User: The target is chorismate mutase from Microbispora: MTIHAISGAIRVEENASEAILGATAELVTAVLTRNGLVADDVVSVLLTATPDLTAAFPARGARLTGLHEVPLMCAHEPPVPGGMPRVVRLVAHVDVERPRSELRHVYLRGAEASYAAEMASR

The starting nanobody, numbered sequentially like the target, is: QVQLVETGGGLVQPGGSLRLSCTASGFMFRFLIMRWVRQAPGKGLEWLSGISVDGNTKTYADSVKGRFTISRDNAKNTLYLQMNSLQPDDTAVYFCAAEPLVPLSRNSGIGDFAYWGQGTQVTVSS

Modelled complex:
Amino acid sequence: MTIHAISGAIRVEENASEAILGATAELVTAVLTRNGLVADDVVSVLLTATPDLTAAFPARGARLTGLHEVPLMCAHEPPVPGGMPRVVRLVAHVDVERPRSELRHVYLRGAEASYAAEMASR
Amino acid sequence: QVQLVETGGGLVQPGGSLRLSCTASGFMFRFLIMRWVRQAPGKGLEWLSGISVDGNTKTYADSVKGRFTISRDNAKNTLYLQMNSLQPDDTAVYFCAAEPLVPLSRNSGIGDFAYWGQGTQVTVSS
């Protein structure tokens, strides 16, 4: 058993239930498929949303992908001035026998800029 | 949870047409990959057609290609199968089914679709 973490983020087009759930499902699907993973490989997923996303729980979007028995948690991010609006982020813990260097983090729909801004604030 | 209900089956003469509908109850329809499957008397399940969540990618089994058309209306939570040029060997129970976006395991098959309707009977005879 070898536990690794994979991170990801996606921009959401608007604060609407369908947009939040669809974007989250897209992100989870991309994280798993780009890393060759299936639901049984996933130990847990932590999701966050920026404070402007209030119309749905992103965790429901993750459930829509087929993560029926995977522990999921979601939380709001602090409303830091200058932060990128309408972002869902995740960390997925996976049980996979591969080196950490082979795992691919996933940033969609322009969310990679939020990662760059986060690193710059250090 | 998703509930799927098929309608539109019935008795039709050879060469005739039917349009099947599959109505999903609940908000989740637009997030589902949808399939049509049939089971003829005394036979196993036969996959017929699939359609992507946005409706832009459609696939068909060779046995129905050119005669059957799959479509979906996400605003109405409804999946359709237009069946033309029906023949007696098209007689079967027709099911709509939904496929998960992420497979549970590496061994998933046709019988492992996450959601199934109860089926609607189509009978093609003189």

Reply: All structures and binding effects here are computed predictions, not experimental measurements.

User: What happens when the binder's Arg106 is changed to His?

Reply: The replacement is predicted to be harmless, but brings no gain and is not kept. This CDR3 residue still touches the target's Val38, while a hydrogen bond replaces its salt bridge to Asp41. The lost hydrogen bond to the target's Gly36 backbone seems dispensable.

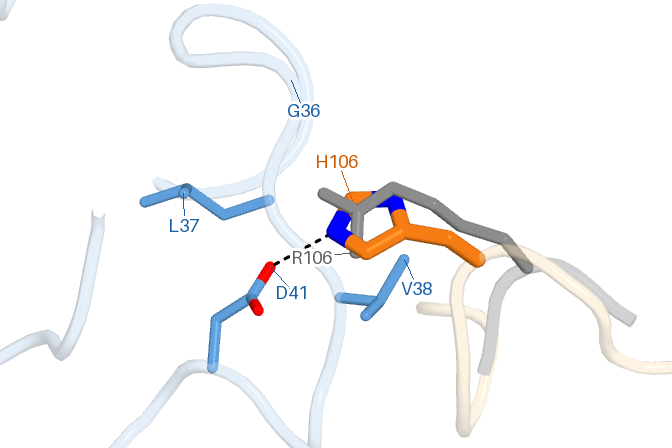
Arg106 to His near target Gly36, Val38 and Asp41, with the old side chain gray, the new one orange and target residues blue. Throughout, dashed lines are the polar contacts of just the one model drawn; the text goes by what most predictions agree on, which may be fewer bonds.

User: What about Val102 to His?

Reply: It is predicted to destabilize the complex greatly. Valine nestles among the target's Thr29, Leu32, Val38, Ala39 and Thr65, making a backbone hydrogen bond with Thr65. The mutant has no reliable placement, plausibly because histidine is too large and polar for this mostly nonpolar pocket.

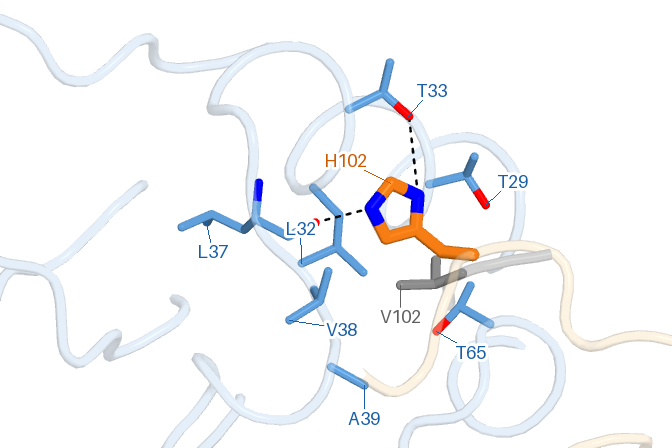
Val102 to His amid target Thr29, Leu32, Val38, Ala39 and Thr65.

User: And Pro103 to Trp?

Reply: The calculation strongly disfavors it. Proline rests against the target's Val38 and shares a backbone hydrogen bond with Ala39. With tryptophan the binding geometry is uncertain, so excess bulk and lost loop rigidity are only possible explanations.

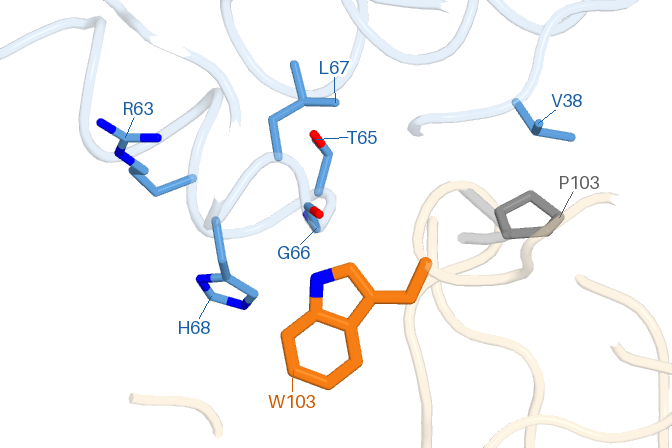
Pro103 to Trp near target Val38, Thr65 and Leu67.

User: How does Phe27 to Val fare together with Leu104 to Arg?

Reply: The modelled interaction gets stronger, making this the best design so far. In CDR1, valine gives up phenylalanine's contacts with the target's Glu18 and Leu21. In CDR3, arginine retains leucine's backbone hydrogen bond to the target's Asp40 and adds a salt bridge. Charge pairing plausibly drives the gain, although this mutant does not isolate it.

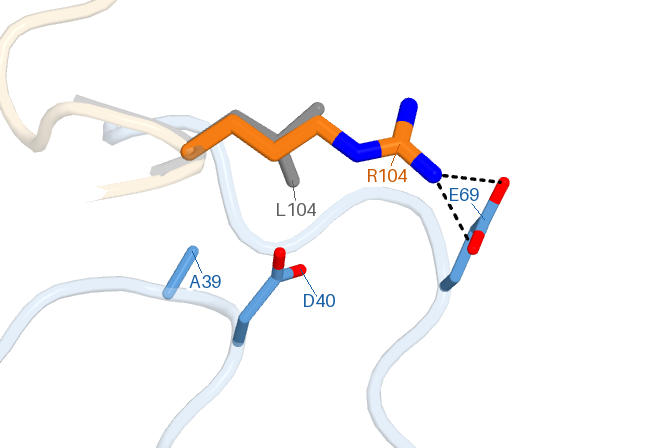
Leu104 to Arg beside target Ala39, Asp40 and Glu69.

User: From there, what about Val27 to Phe with Leu101 to Gln?

Reply: This pair is predicted to boost binding greatly and, with Arg104 retained, gives the best design so far. The restored Phe27 reaches the target's Leu21 and Leu64, where valine had no lasting contact. Gln101 keeps the backbone hydrogen bond to the target's Thr65 but leans on Thr29 instead, perhaps a comfortable neighbor for a polar amide. The binder's Phe31 also shifts from target Gly22 to Leu21. Either replacement could contribute.

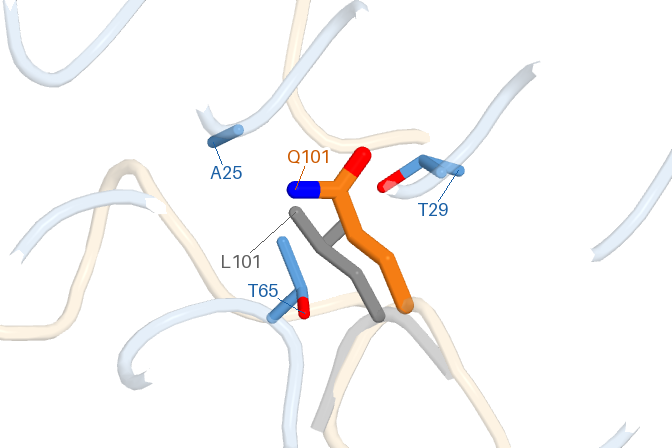
Leu101 to Gln near target Ala25, Thr29 and Thr65.

User: What do Gln101 to Tyr and Arg106 to Lys do?

Reply: They are predicted to be very harmful. No dependable arrangement emerges, so the former contacts with the target's Thr29, Thr65 and Asp41 cannot be traced. Since binder position 106 tolerates histidine in the starting design, the bulky tyrosine is the likelier cause.

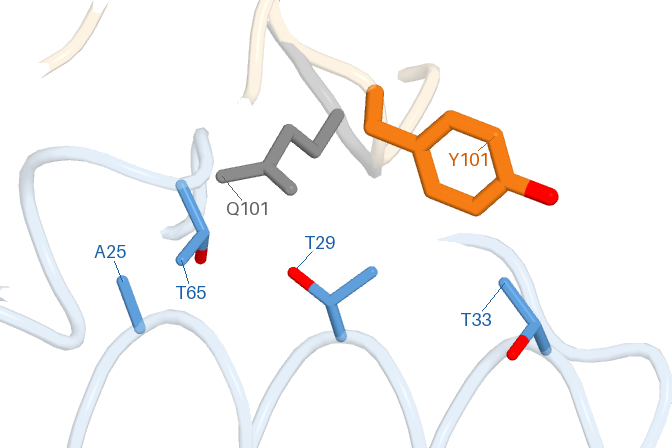
Gln101 to Tyr near target Thr29, Thr33 and Thr65.

User: And Pro100 to Lys with Val102 to Ala?

Reply: The modelled interaction gets much weaker. Lysine extends proline's contact with the target's Gly66 to Thr65 and His68. Alanine holds on to the target's Thr65 but no longer reaches Leu32, Val38 or Ala39, and the binder's Pro103 loses Val38 too. An underfilled pocket probably outweighs anything lysine adds.

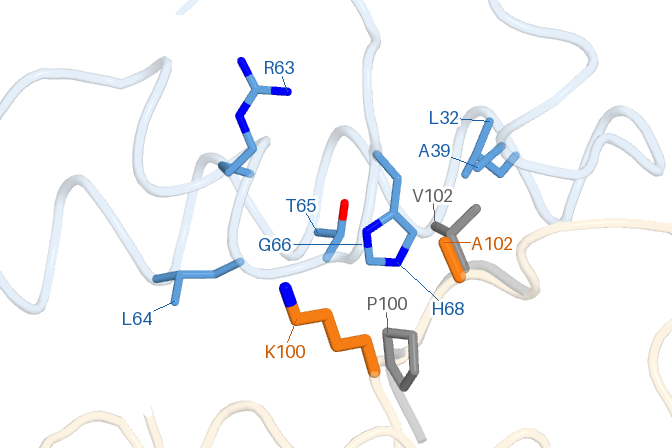
Pro100 to Lys and Val102 to Ala near target Leu32, Ala39, Thr65, Gly66 and His68.

User: What about Phe27 to Gln with Arg30 to Lys?

Reply: Predicted binding is about unchanged, and neither replacement is kept. Glutamine loses the ring's contacts with the target's Leu21 and Leu64, while lysine preserves the packing and salt bridge with Glu18. This suggests that either positive side chain serves at binder position 30, and that Gln101 matters more than Phe27 in their joint gain.

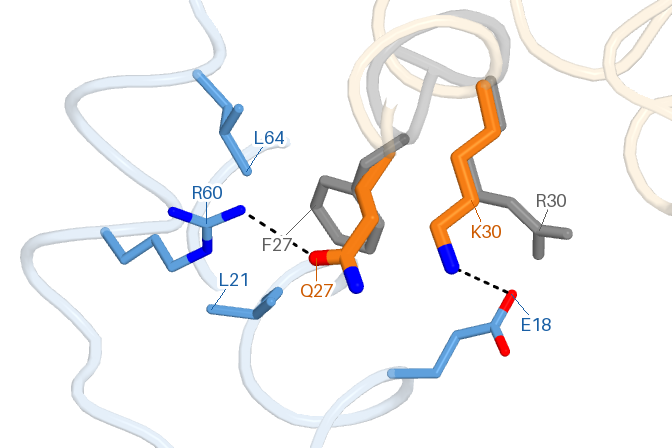
Phe27 to Gln and Arg30 to Lys near target Glu18, Leu21 and Leu64.

User: How does Arg104 to Ser do?

Reply: It is predicted to diminish binding. Serine keeps the backbone hydrogen bond to the target's Asp40 but cannot form the salt bridge. As a single replacement, it supports the value of a positive charge here.

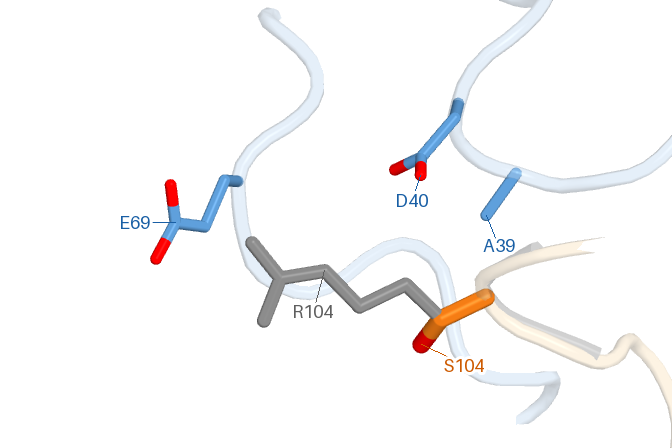
Arg104 to Ser beside target Ala39, Asp40 and Glu69.

User: And Pro100 to Leu?

Reply: The calculation is essentially indifferent, so proline stays. Leucine touches the target's His68 as well as Gly66, and the binder's Gln101 gains a hydrogen bond to target Thr29. However, the binder's Pro103 slips off target Val38, so the changes may cancel.

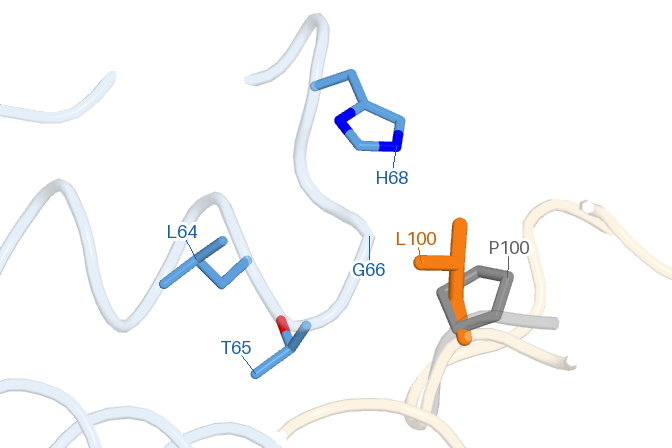
Pro100 to Leu near target Thr65, Gly66 and His68.

User: What happens with Gln101 to Leu and Val102 to Ile?

Reply: Together they are predicted to destabilize the complex severely. Leucine still meets the target's Thr29 but loses the backbone hydrogen bond to Thr65. Isoleucine keeps valine's contacts and adds target Thr29, while the binder's Phe31 picks up target Gly22. The extra bulk may displace the loop, or losing glutamine may be the main cost.

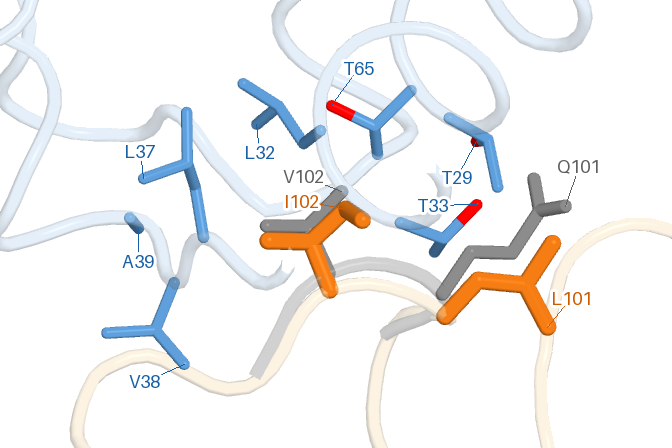
Gln101 to Leu and Val102 to Ile near target Thr29, Leu32, Val38 and Thr65.

User: What about Phe31 to His?

Reply: This mutant is disfavored by the calculation. Phenylalanine covers a nonpolar helical patch formed by the target's Leu21, Ala25 and Leu64. The smaller, more polar histidine touches only Leu64, and the binder's Gln101 loses its backbone bond to target Thr65. The phenyl ring may therefore help seat CDR3 as well.

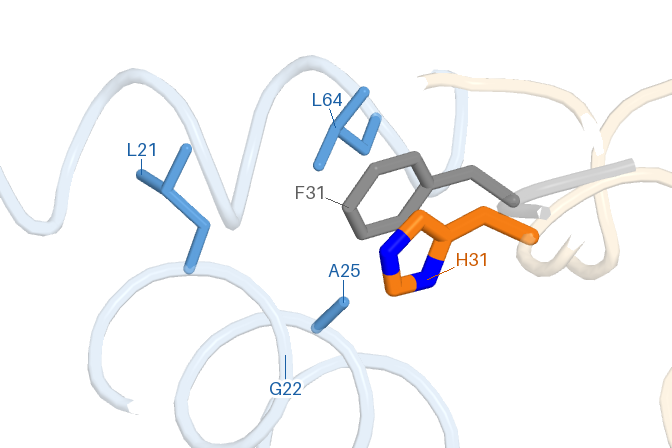
Phe31 to His near target Leu21, Ala25 and Leu64.

User: And Ile33 to Ala with Gln101 to Leu?

Reply: The modelled interaction becomes far weaker. Binder position 33 has no lasting target contact with either side chain. Leu101 keeps its backbone bond but shifts its packing from target Thr29 to Thr65. The binder's Phe31 leaves its patch for target Gly22, while binder Met28 and Val102 gain target Leu21 and Thr29, respectively. Glutamine may help position Phe31, though Ile33 could also support the loops from within.

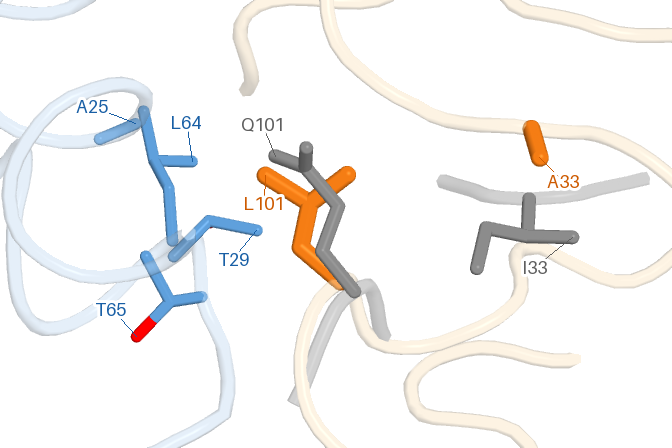
Ile33 to Ala and Gln101 to Leu with target Ala25, Thr29, Leu64 and Thr65.

User: How about Phe31 to Asn with Pro103 to Leu?

Reply: The pair is predicted to diminish binding sharply. The mutant cannot be placed with confidence, so its contacts offer no explanation. Asparagine probably suits the target's Leu21, Ala25 and Leu64 poorly, and removing proline may loosen the loop beside target Val38.

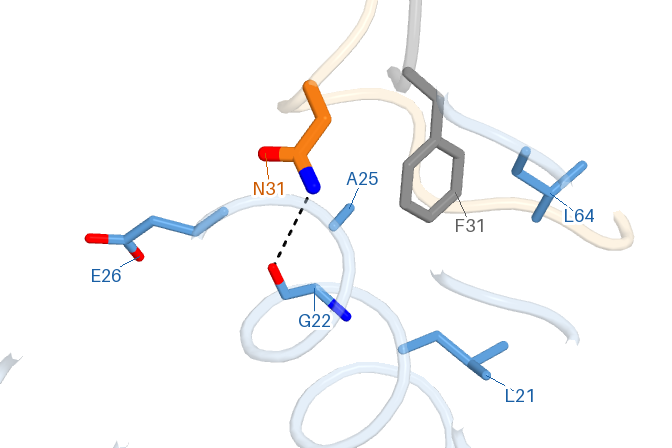
Phe31 to Asn near target Leu21, Ala25 and Leu64.

User: What does Pro100 to Tyr do?

Reply: It is predicted to stabilize the complex and is kept. Where proline touches only the target's Gly66, tyrosine spans Thr65, Gly66 and His68. Unlike the lysine and leucine mutants, this one also leaves the binder's Pro103 against target Val38, suggesting that the flat ring adds contact without disturbing the loop.

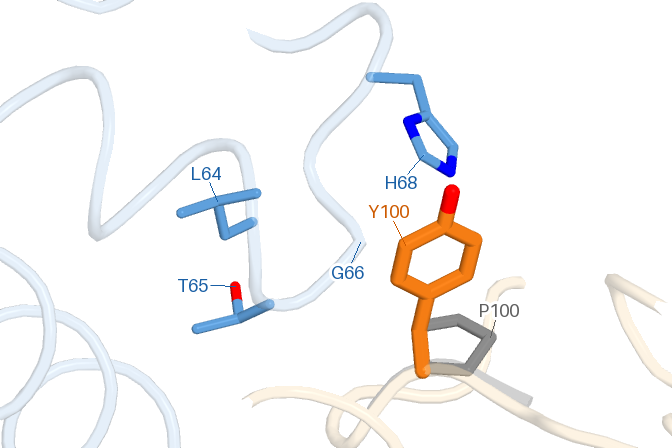
Pro100 to Tyr near target Thr65, Gly66 and His68.

User: Which design is best overall, and what does this target want from a binder?

Reply: The best carries Pro100 to Tyr, Leu101 to Gln and Leu104 to Arg, and is strongly favored over the start by the calculation: QVQLVETGGGLVQPGGSLRLSCTASGFMFRFLIMRWVRQAPGKGLEWLSGISVDGNTKTYADSVKGRFTISRDNAKNTLYLQMNSLQPDDTAVYFCAAEYQVPRSRNSGIGDFAYWGQGTQVTVSS

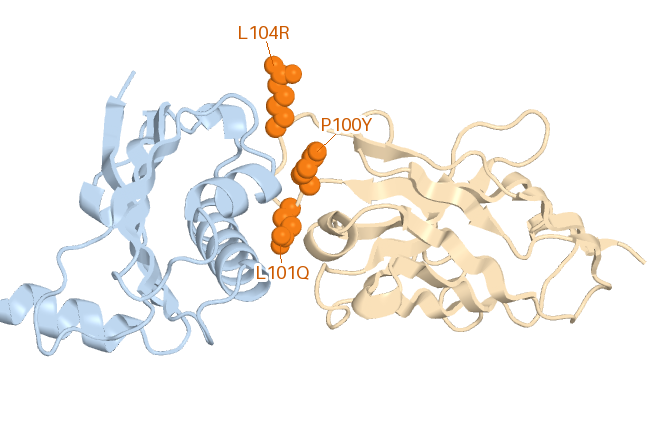
The final complex, with the target pale blue, the binder pale orange and side chains that differ from the start as orange spheres.

Its confidently modelled interface centers on CDR3, whose backbone hydrogen-bonds to the target's Thr65, Ala39 and Asp40. Along that binder loop, the predictions favor tyrosine at 100, glutamine at 101, a snug valine at 102, proline at 103 and arginine at 104, opposite target Asp40. In CDR1, they favor Phe31 on the nonpolar patch and accept arginine or lysine at 30, facing target Glu18. Binder positions 27 and 106 appear more forgiving.

The predictions argue against histidine at 102, tryptophan at 103, a polar residue at 31 and loss of the charge at 104. Resizing Val102 or putting leucine or tyrosine at 101 also looks unfavorable, though that evidence comes from paired replacements.